Interviewer: The target is a conjugal transfer protein, or possibly one domain of it. What is the site like?

Designer: It is a largely helical surface with adjoining loops, one of them acidic. Every structure and outcome here is computed, with no binding measured.

Interviewer: The target reads: MNTYNNFTVKETNLLSIYMTGSKEGLLVAMNAALPFMEGEMRDFAARTLAKVGRMTEAEFTGLALYPADEV

The starting antibody Fv reads: VH: QVQLLQSGAELVRPGSSVKISCKASGYPSPFSTDHWVKQRPGQGLEWIGQIIPEFGLTHYNGNFRDKATLTADKSSSTAYMHLSSLTSEDSAVYFCARRILGRFYFSYWGQGTLVTVSA VL: DIQMTQSPASLSVSVGETVTITCRASENVDRDLIWYQQKQGKSPQLLVYASSKLADGVPSRFSGSGSGTQYSLKINSLQSEDFGSYYCQHNYAISYTFGAGTKLEIK

Predicted complex (target, then binder):
């Protein structure tokens, strides 16, 4: 199963912090978090968020951000 | 398994400050966030904020933004909460809690630290 | 921020009865709803996550349900060890909010 296509470990860690069970929830959480970030961290988070925004729901559902016993 | 051990009880005067520690032991996950929760005597639980040591980020409940400051020392696996300008309203048990990334809930809780602000 | 309205605030019941505790959110929380049990003098313990999934070791007499803005925790055939306080929790965006709690007491 291809679960982390086109994301680095650092990107998946960031996504896992804000994941709430859906793509929409993740986007809401990360957009809420961006104003509290500065400099390179904000740019990194914004680029990571943009990568998620370009994914289809099917691609996002295939992204395994949680242990199997959690989902 | 992870155990969260908090620093001991504090008896402090109004207007002072206190710093509470929360040390993780065992095999701590590198993928976690640390949370702080307040519980006044006979009252409910109130989320204070979280710290995300990997990215140096903090997020606060607006009610605590001018009261609490969260920090962490990754090398010692210890999180800290500093409470400033203490009043009797700050007398409470304070819990640290840890959310393992990939989960929606607090997986581990510290034993609580009683802070008593006495005039 | 999302407000969580938990009811009832307290409940006096007998062993063997069935109890339902409710939690209402001011906005849709999309089943991101957690229940904790706290016995007196102890730290909270996880009971239910994702609205309806039981944590490991939680007896099957506990069940969670709900969607949108309305959620419930049900305890069938109440046991003596079930007395204590219960809290719902929501994690939305960057915030975590607890309900005010329900104290479950022996009648």
């Amino acid at each position: 199963m291809n679960t982390y296509n086109n994301f680095t470990v650092k990107e998946t860690n960031l996504l896992s912090i804000y994941m709430t069970g859906s793509k929409e929830g993740l986007l809401v959480a990360m957009n809420a978090a961006l104003p509290f970030m500065e400099g390179e961290m904000r740019d990194f988070a914004a680029r990571t968020l943009a990568k998620v925004g370009r994914m289809t729901e099917a691609e996002f559902t295939g992204l395994a951000l949680y242990p199997a016993d959690e989902v | 398994q992870v155990q969260l051990l908090q620093s001991g009880a504090e008896l402090v005067r109004p207007g002072s400050s206190v710093k509470i520690s929360c040390k993780a032991s065992g095999y701590p996950s590198p993928f976690s966030t640390d949370h702080w929760v307040k519980q006044r005597p006979g009252q409910g639980l109130e989320w204070i904020g979280q710290i995300i040591p990997e990215f140096g980020l903090t997020h606060y409940n607006g009610n605590f933004r001018d009261k609490a400051t969260l920090t962490a020392d990754k090398s010692s696996s210890t999180a800290y909460m500093h409470l400033s300008s203490l009043t009797s309203e700050d007398s409470a048990v304070y819990f640290c809690a840890r959310r393992i990334l990939g989960r929606f809930y607090f997986s581990y809780w510290g034993q609580g630290t009683l802070v008593t602000v006495s005039a | 921020d999302i407000q969580m309205t938990q009811s009832p605030a307290s409940l006096s019941v007998s062993v063997g009865e069935t109890v339902t505790i409710t939690c209402r959110a001011s906005e849709n929380v999309d089943r991101d709803l957690i229940w904790y049990q706290q016995k007196q003098g102890k730290s909270p313990q996880l009971l239910v996550y994702a609205s309806s999934k039981l944590a490991d070791g939680v007896p099957s007499r506990f069940s969670g349900s709900g969607s949108g803005t309305q959620y419930s925790l049900k305890i069938n055939s109440l046991q003596s060890e079930d007395f204590g306080s219960y809290y719902c929790q929501h994690n939305y965006a960057i915030s975590y909010t607890f309900g005010a709690g329900t104290k479950l007491e022996i009648k």

How are residues named?

Designer: H: and L: mark the binder's heavy and light chains; unprefixed residues are the target's. Numbering is sequential along each chain.

Interviewer: The first candidate is H:p.Phe55Leu + L:p.Asp32Tyr. H:Phe55, in CDR-H2, rests against Lys10, Asn13, Leu14, Ile17 and Met41; L:Asp32, in CDR-L1, grazes Thr20. Better binding or worse?

Designer: Far worse, as predicted. No reliable pose emerges, so contacts cannot explain why.

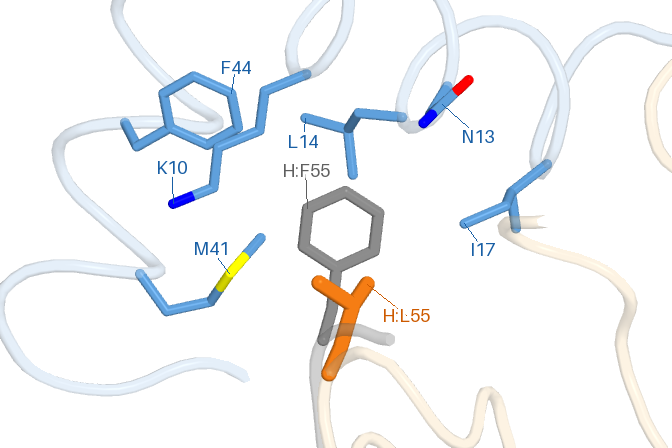
H:p.Phe55Leu overlaid on the earlier pose, old side chain gray and new orange, with target residues including Leu14, Ile17 and Met41 blue. Throughout, dashed lines are the polar contacts of just the one model drawn; only those that persist from model to model count as bonds in the text.

Interviewer: In CDR-H3, H:Gly102 skims Ser16 and Leu65 through Pro67, and H:Arg103 skims Tyr66, Asp69 and Glu70. Does H:p.Gly102Tyr + H:p.Arg103Leu reinforce the interaction?

Designer: No, it is predicted to undermine it severely, leaving no dependable pose. Crowding or lost charge may contribute.

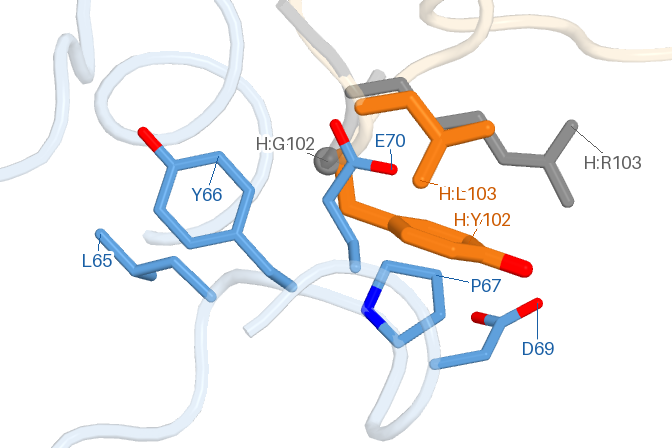
H:p.Gly102Tyr + H:p.Arg103Leu overlaid on the earlier pose, near Tyr66 and Glu70.

Interviewer: H:p.Phe55Ser + H:p.Leu101Gln replaces that CDR-H2 ring and a CDR-H3 leucine touching Ser16 and Ile17. What is the net effect?

Designer: A large computed loss, with placement uncertain. Polar side chains probably cover Ile17 poorly.

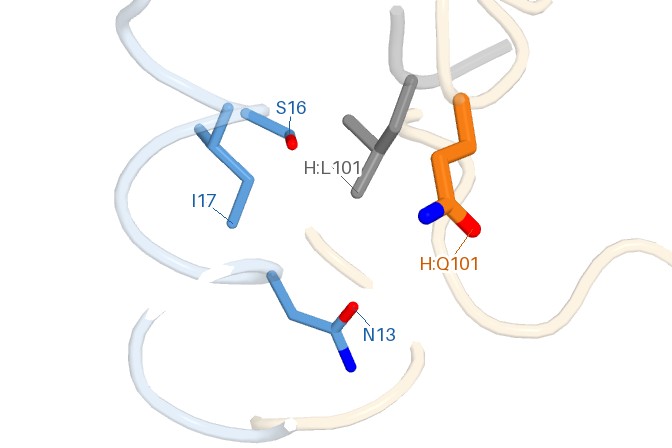
H:p.Leu101Gln overlaid on the earlier pose, near Ser16 and Ile17.

Interviewer: H:His59 hydrogen-bonds to Tyr18, H:Phe104 covers Thr20 and Gly21, and L:Ala93 brushes Val28, Ala29 and Ala32. Which way would H:p.His59Ile + H:p.Phe104Val + L:p.Ala93Tyr move binding?

Designer: Sharply downward, in the prediction. Without a trustworthy pose, the cause stays unclear.

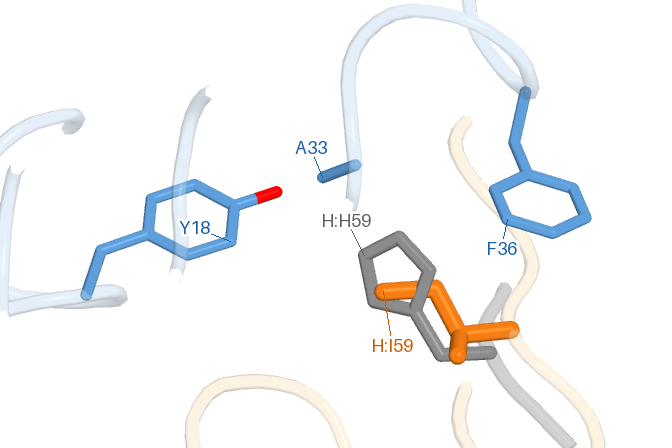
H:p.His59Ile beside Tyr18, Ala33 and Phe36.

Interviewer: H:p.Leu101Gly + L:p.Asp32Ser + L:p.Ile94Leu revisits two positions and alters a CDR-L3 contact with Tyr18, Ala32, Ala33 and Phe36. Better or worse?

Designer: Predicted better, making this the running best. L:Ser32 hydrogen-bonds to Thr20's backbone, while L:Leu94 releases Phe36. H:Gly101 hardly makes contact, but H:Arg99 and H:Gly102 bond to the backbones of Met19 and Ser16, and H:Arg103 forms a salt bridge with Glu70. Glycine may let CDR-H3 settle, though no replacement is isolated.

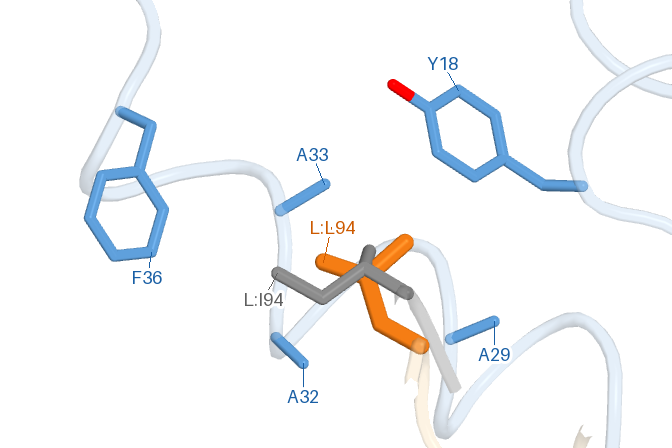
L:p.Ile94Leu beside Tyr18, Ala32 and Ala33.

Interviewer: Does H:p.Gly101Leu + H:p.Gly102Val + L:p.Tyr92Ser reinforce binding? Both glycines adjoin Ser16; L:Tyr92 covers Gly25 and Val28.

Designer: No, predicted binding stays about level. H:Leu101 regains its packing and H:Val102 reaches Leu65 and Pro67, perhaps offsetting the lost Ser16 bond and tyrosine contacts.

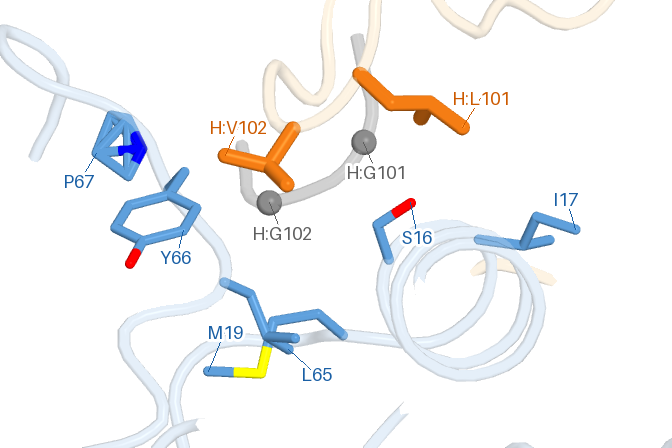
H:p.Gly101Leu + H:p.Gly102Val near Ser16, Ile17 and Leu65.

Interviewer: In CDR-H1, H:Pro30 touches Asn13, while H:Arg103 pairs with Glu70. What is the net effect of H:p.Pro30Ser + H:p.Arg103Ser?

Designer: Essentially none is predicted. Both contacts disappear, suggesting neither is essential.

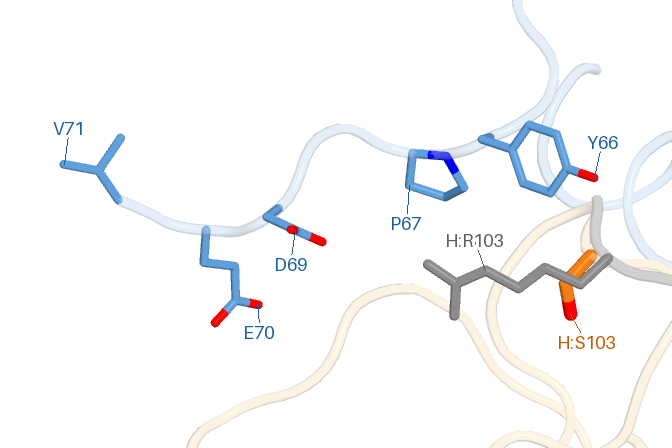
H:p.Arg103Ser near Asp69 and Glu70.

Interviewer: Suppose the running best acquires H:p.Phe31Gln + H:p.Phe55Gly, replacing rings on Asn13 and the Leu14, Ile17 and Met41 patch. Where does binding go?

Designer: Steeply downward, as modelled. H:Gln31 adds Ser16 and Pro67, but H:Gly55 holds nothing and the Glu70 bridge goes. Uncovering the hydrophobic patch is the likely cost.

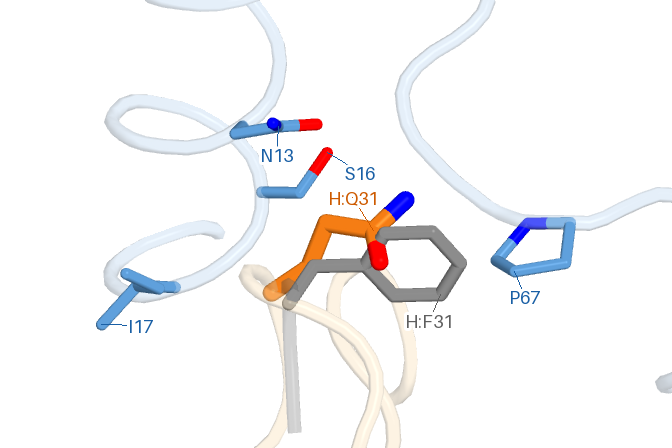
H:p.Phe31Gln beside Asn13, Ser16 and Pro67.

Interviewer: H:Leu57 touches Met37 and Met41; L:Asp56, in CDR-L2, sits near the like-charged Glu70. Is H:p.Leu57Met + L:p.Asp56Phe better or worse?

Designer: Worse, by prediction. H:Met57 adds Tyr18 and L:Phe56 finds no lasting partner. H:Arg103 loses Glu70, but that was tolerated before, so the contacts explain little.

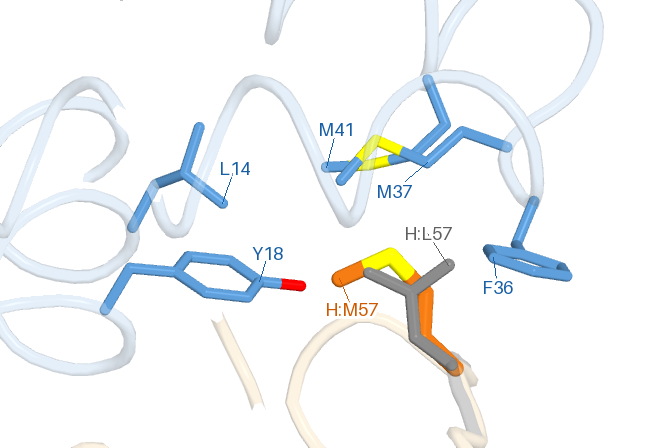
H:p.Leu57Met beside Tyr18, Met37 and Met41.

Interviewer: H:p.Phe55Tyr + H:p.Gly102Thr + L:p.Tyr92His alters contacts with the hydrophobic patch, Ser16 and Val28. Is the interaction reinforced?

Designer: No, it is expected to weaken. H:Tyr55 loses Lys10, Asn13 and Phe44, H:Thr102 trades the backbone bond for packing, and L:His92 merely grazes Gly25. Each could contribute.

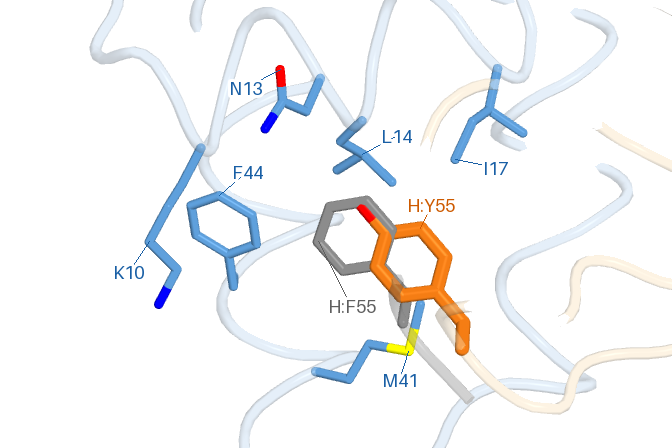
H:p.Phe55Tyr beside Leu14, Ile17 and Met41.

Interviewer: What is the net effect of H:p.Pro30Glu + H:p.Gly101Val, replacing the proline on Asn13 and the glycine skimming Ser16 and Ile17?

Designer: No appreciable computed change. H:Glu30 has no stable contact; H:Val101 packs against Ser16 and Ile17, possibly balancing lost bonds to Ser16 and Met19.

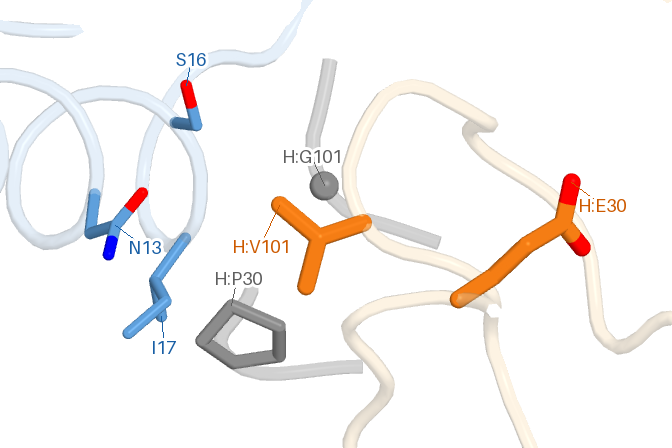
H:p.Pro30Glu + H:p.Gly101Val near Asn13, Ser16 and Ile17.

Interviewer: H:Phe31 touches Asn13, and L:Ala93 brushes the Val28 helix. Which direction would H:p.Phe31Val + L:p.Ala93Gly take binding?

Designer: Upward, in the prediction, and this becomes the running best. H:Val31 reaches both Asn13 and Ile17. L:Asn91 gains a hydrogen bond to Thr20 and L:Tyr92 meets Glu24, although the bonds from H:Arg99 to Met19 and L:Ser32 to Thr20 go. Either smaller residue may allow a closer fit.

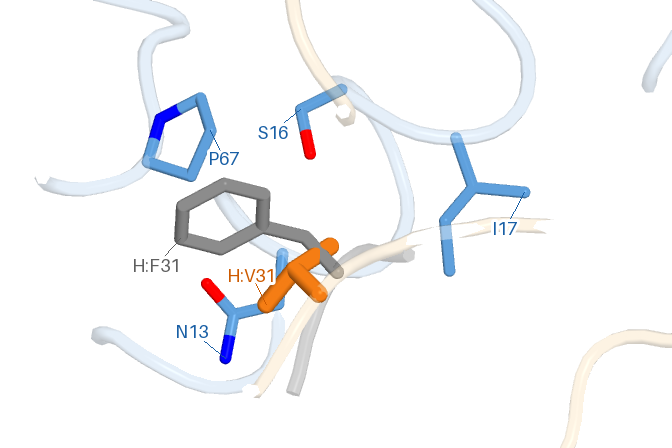
H:p.Phe31Val beside Asn13 and Ile17.

Interviewer: H:Pro28 grazes Glu70 and Val71; H:Phe104 covers Met19 through Gly21. Does H:p.Pro28Gly + H:p.Phe104Lys bind better or worse?

Designer: Neither; predicted binding is about equal. H:Gly28 loses contact and H:Lys104 keeps only Thr20, so that ring seems dispensable.

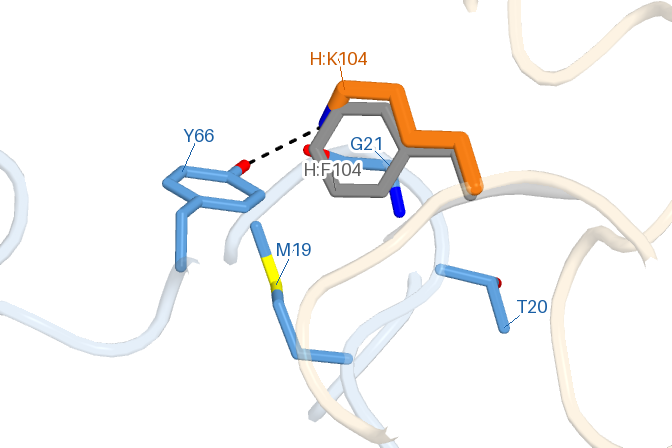
H:p.Phe104Lys beside Met19, Thr20 and Gly21.

Interviewer: Does H:p.Pro28Asn + H:p.Phe55Arg, replacing that peripheral proline and the ring on the hydrophobic patch, reinforce binding?

Designer: No, modelled binding is greatly undermined. H:Asn28 holds nothing, and H:Arg55 packs only against Met41 while placing positive charge near Lys10. Repulsion and lost packing probably combine.

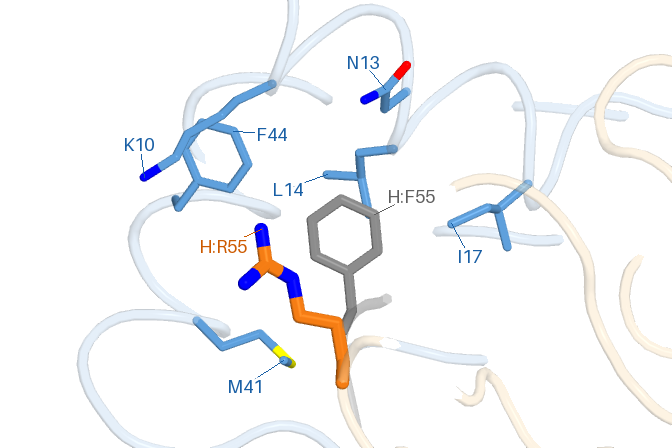
H:p.Phe55Arg near Lys10 and Met41.

Interviewer: H:p.Pro28Glu + H:p.Phe55Leu + L:p.Gly93Asp changes those same positions and the glycine skimming Thr20 and the Val28 helix. The net effect?

Designer: A large predicted loss. H:Glu28 lacks a partner, H:Leu55 gains Tyr18 but misses Lys10, Asn13 and Leu14, and L:Asn91's backbone bond to Thr20 goes. Leucine may be too small, and aspartate may resist a nonpolar surface.

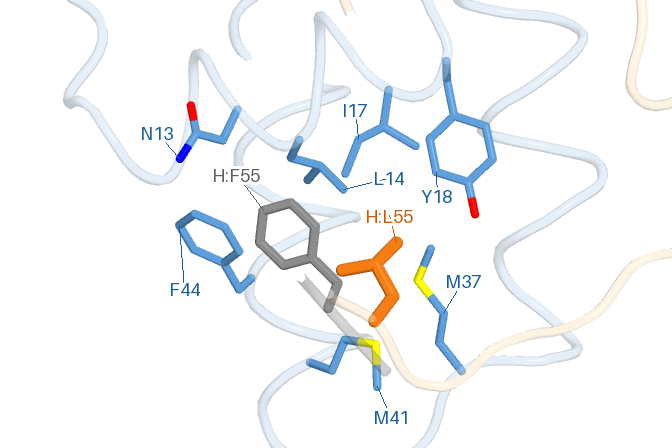
H:p.Phe55Leu beside Ile17, Tyr18 and Met41.

Interviewer: H:Ile52 contacts Ile17 and Tyr18, H:Ile100 brushes Pro67, and L:Tyr96 meets Thr20. Where would H:p.Ile52Leu + H:p.Ile100Asp + L:p.Tyr96Trp send binding?

Designer: Downward, as computed. H:Leu52 and L:Trp96 keep those partners, while H:Asp100 has none. H:His59 loses packing against Tyr18, and L:Tyr92 against Glu24, perhaps reflecting a shifted fit.

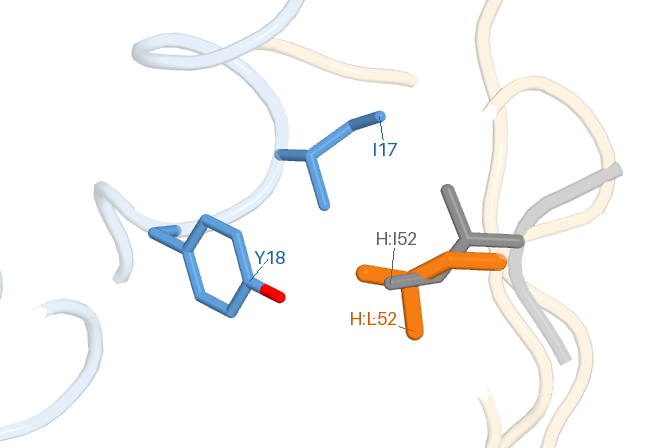
H:p.Ile52Leu beside Ile17 and Tyr18.

Interviewer: H:p.Pro28Thr + L:p.Ser32Asp replaces the proline near Glu70 and a serine grazing Thr20 through Ser22. Better or worse?

Designer: About equal, by prediction. H:Thr28 makes no lasting contact. L:Asp32 hydrogen-bonds to Ser22 and H:Tyr108 to Glu70, but these may simply replace bonds to water.

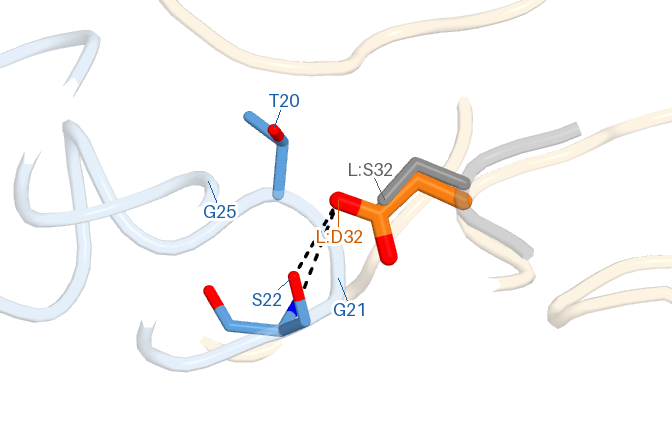
L:p.Ser32Asp beside Gly21 and Ser22.

Interviewer: Which design is best overall?

Designer: The one carrying H:p.Phe31Val + H:p.Leu101Gly + L:p.Asp32Ser + L:p.Ala93Gly + L:p.Ile94Leu, predicted to bind far better than the start, with a confidently modelled interface.

Its sequence is: VH: QVQLLQSGAELVRPGSSVKISCKASGYPSPVSTDHWVKQRPGQGLEWIGQIIPEFGLTHYNGNFRDKATLTADKSSSTAYMHLSSLTSEDSAVYFCARRIGGRFYFSYWGQGTLVTVSA VL: DIQMTQSPASLSVSVGETVTITCRASENVDRSLIWYQQKQGKSPQLLVYASSKLADGVPSRFSGSGSGTQYSLKINSLQSEDFGSYYCQHNYGLSYTFGAGTKLEIK

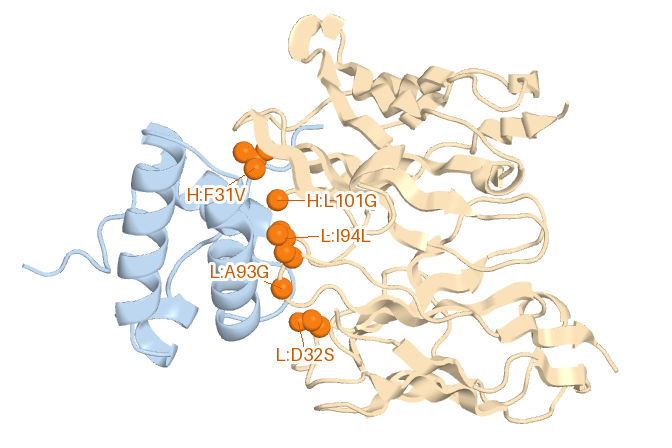
The final complex, target pale blue and binder pale orange, with side chains differing from the start as orange spheres.

Interviewer: What does this target want from a binder?

Designer: The predictions favor hydrophobic cover around Ile17 and Tyr18: H:Phe55 over Leu14, Ile17 and Met41, supported by H:Ile52, H:Leu57 and L:Leu94, with H:His59 hydrogen-bonding to Tyr18. In combination, they favor small residues, H:Val31, H:Gly101 and L:Gly93, alongside hydrogen bonds from H:Arg99, H:Gly102 and L:Asn91 to the target's backbone. H:Pro28, H:Pro30, H:Arg103 and H:Phe104 look more negotiable.

They disfavor replacing H:Phe55, even with tyrosine, or putting bulk or charge at L:Gly93, although those replacements always come with others. Extra contacts alone do not ensure better predicted binding.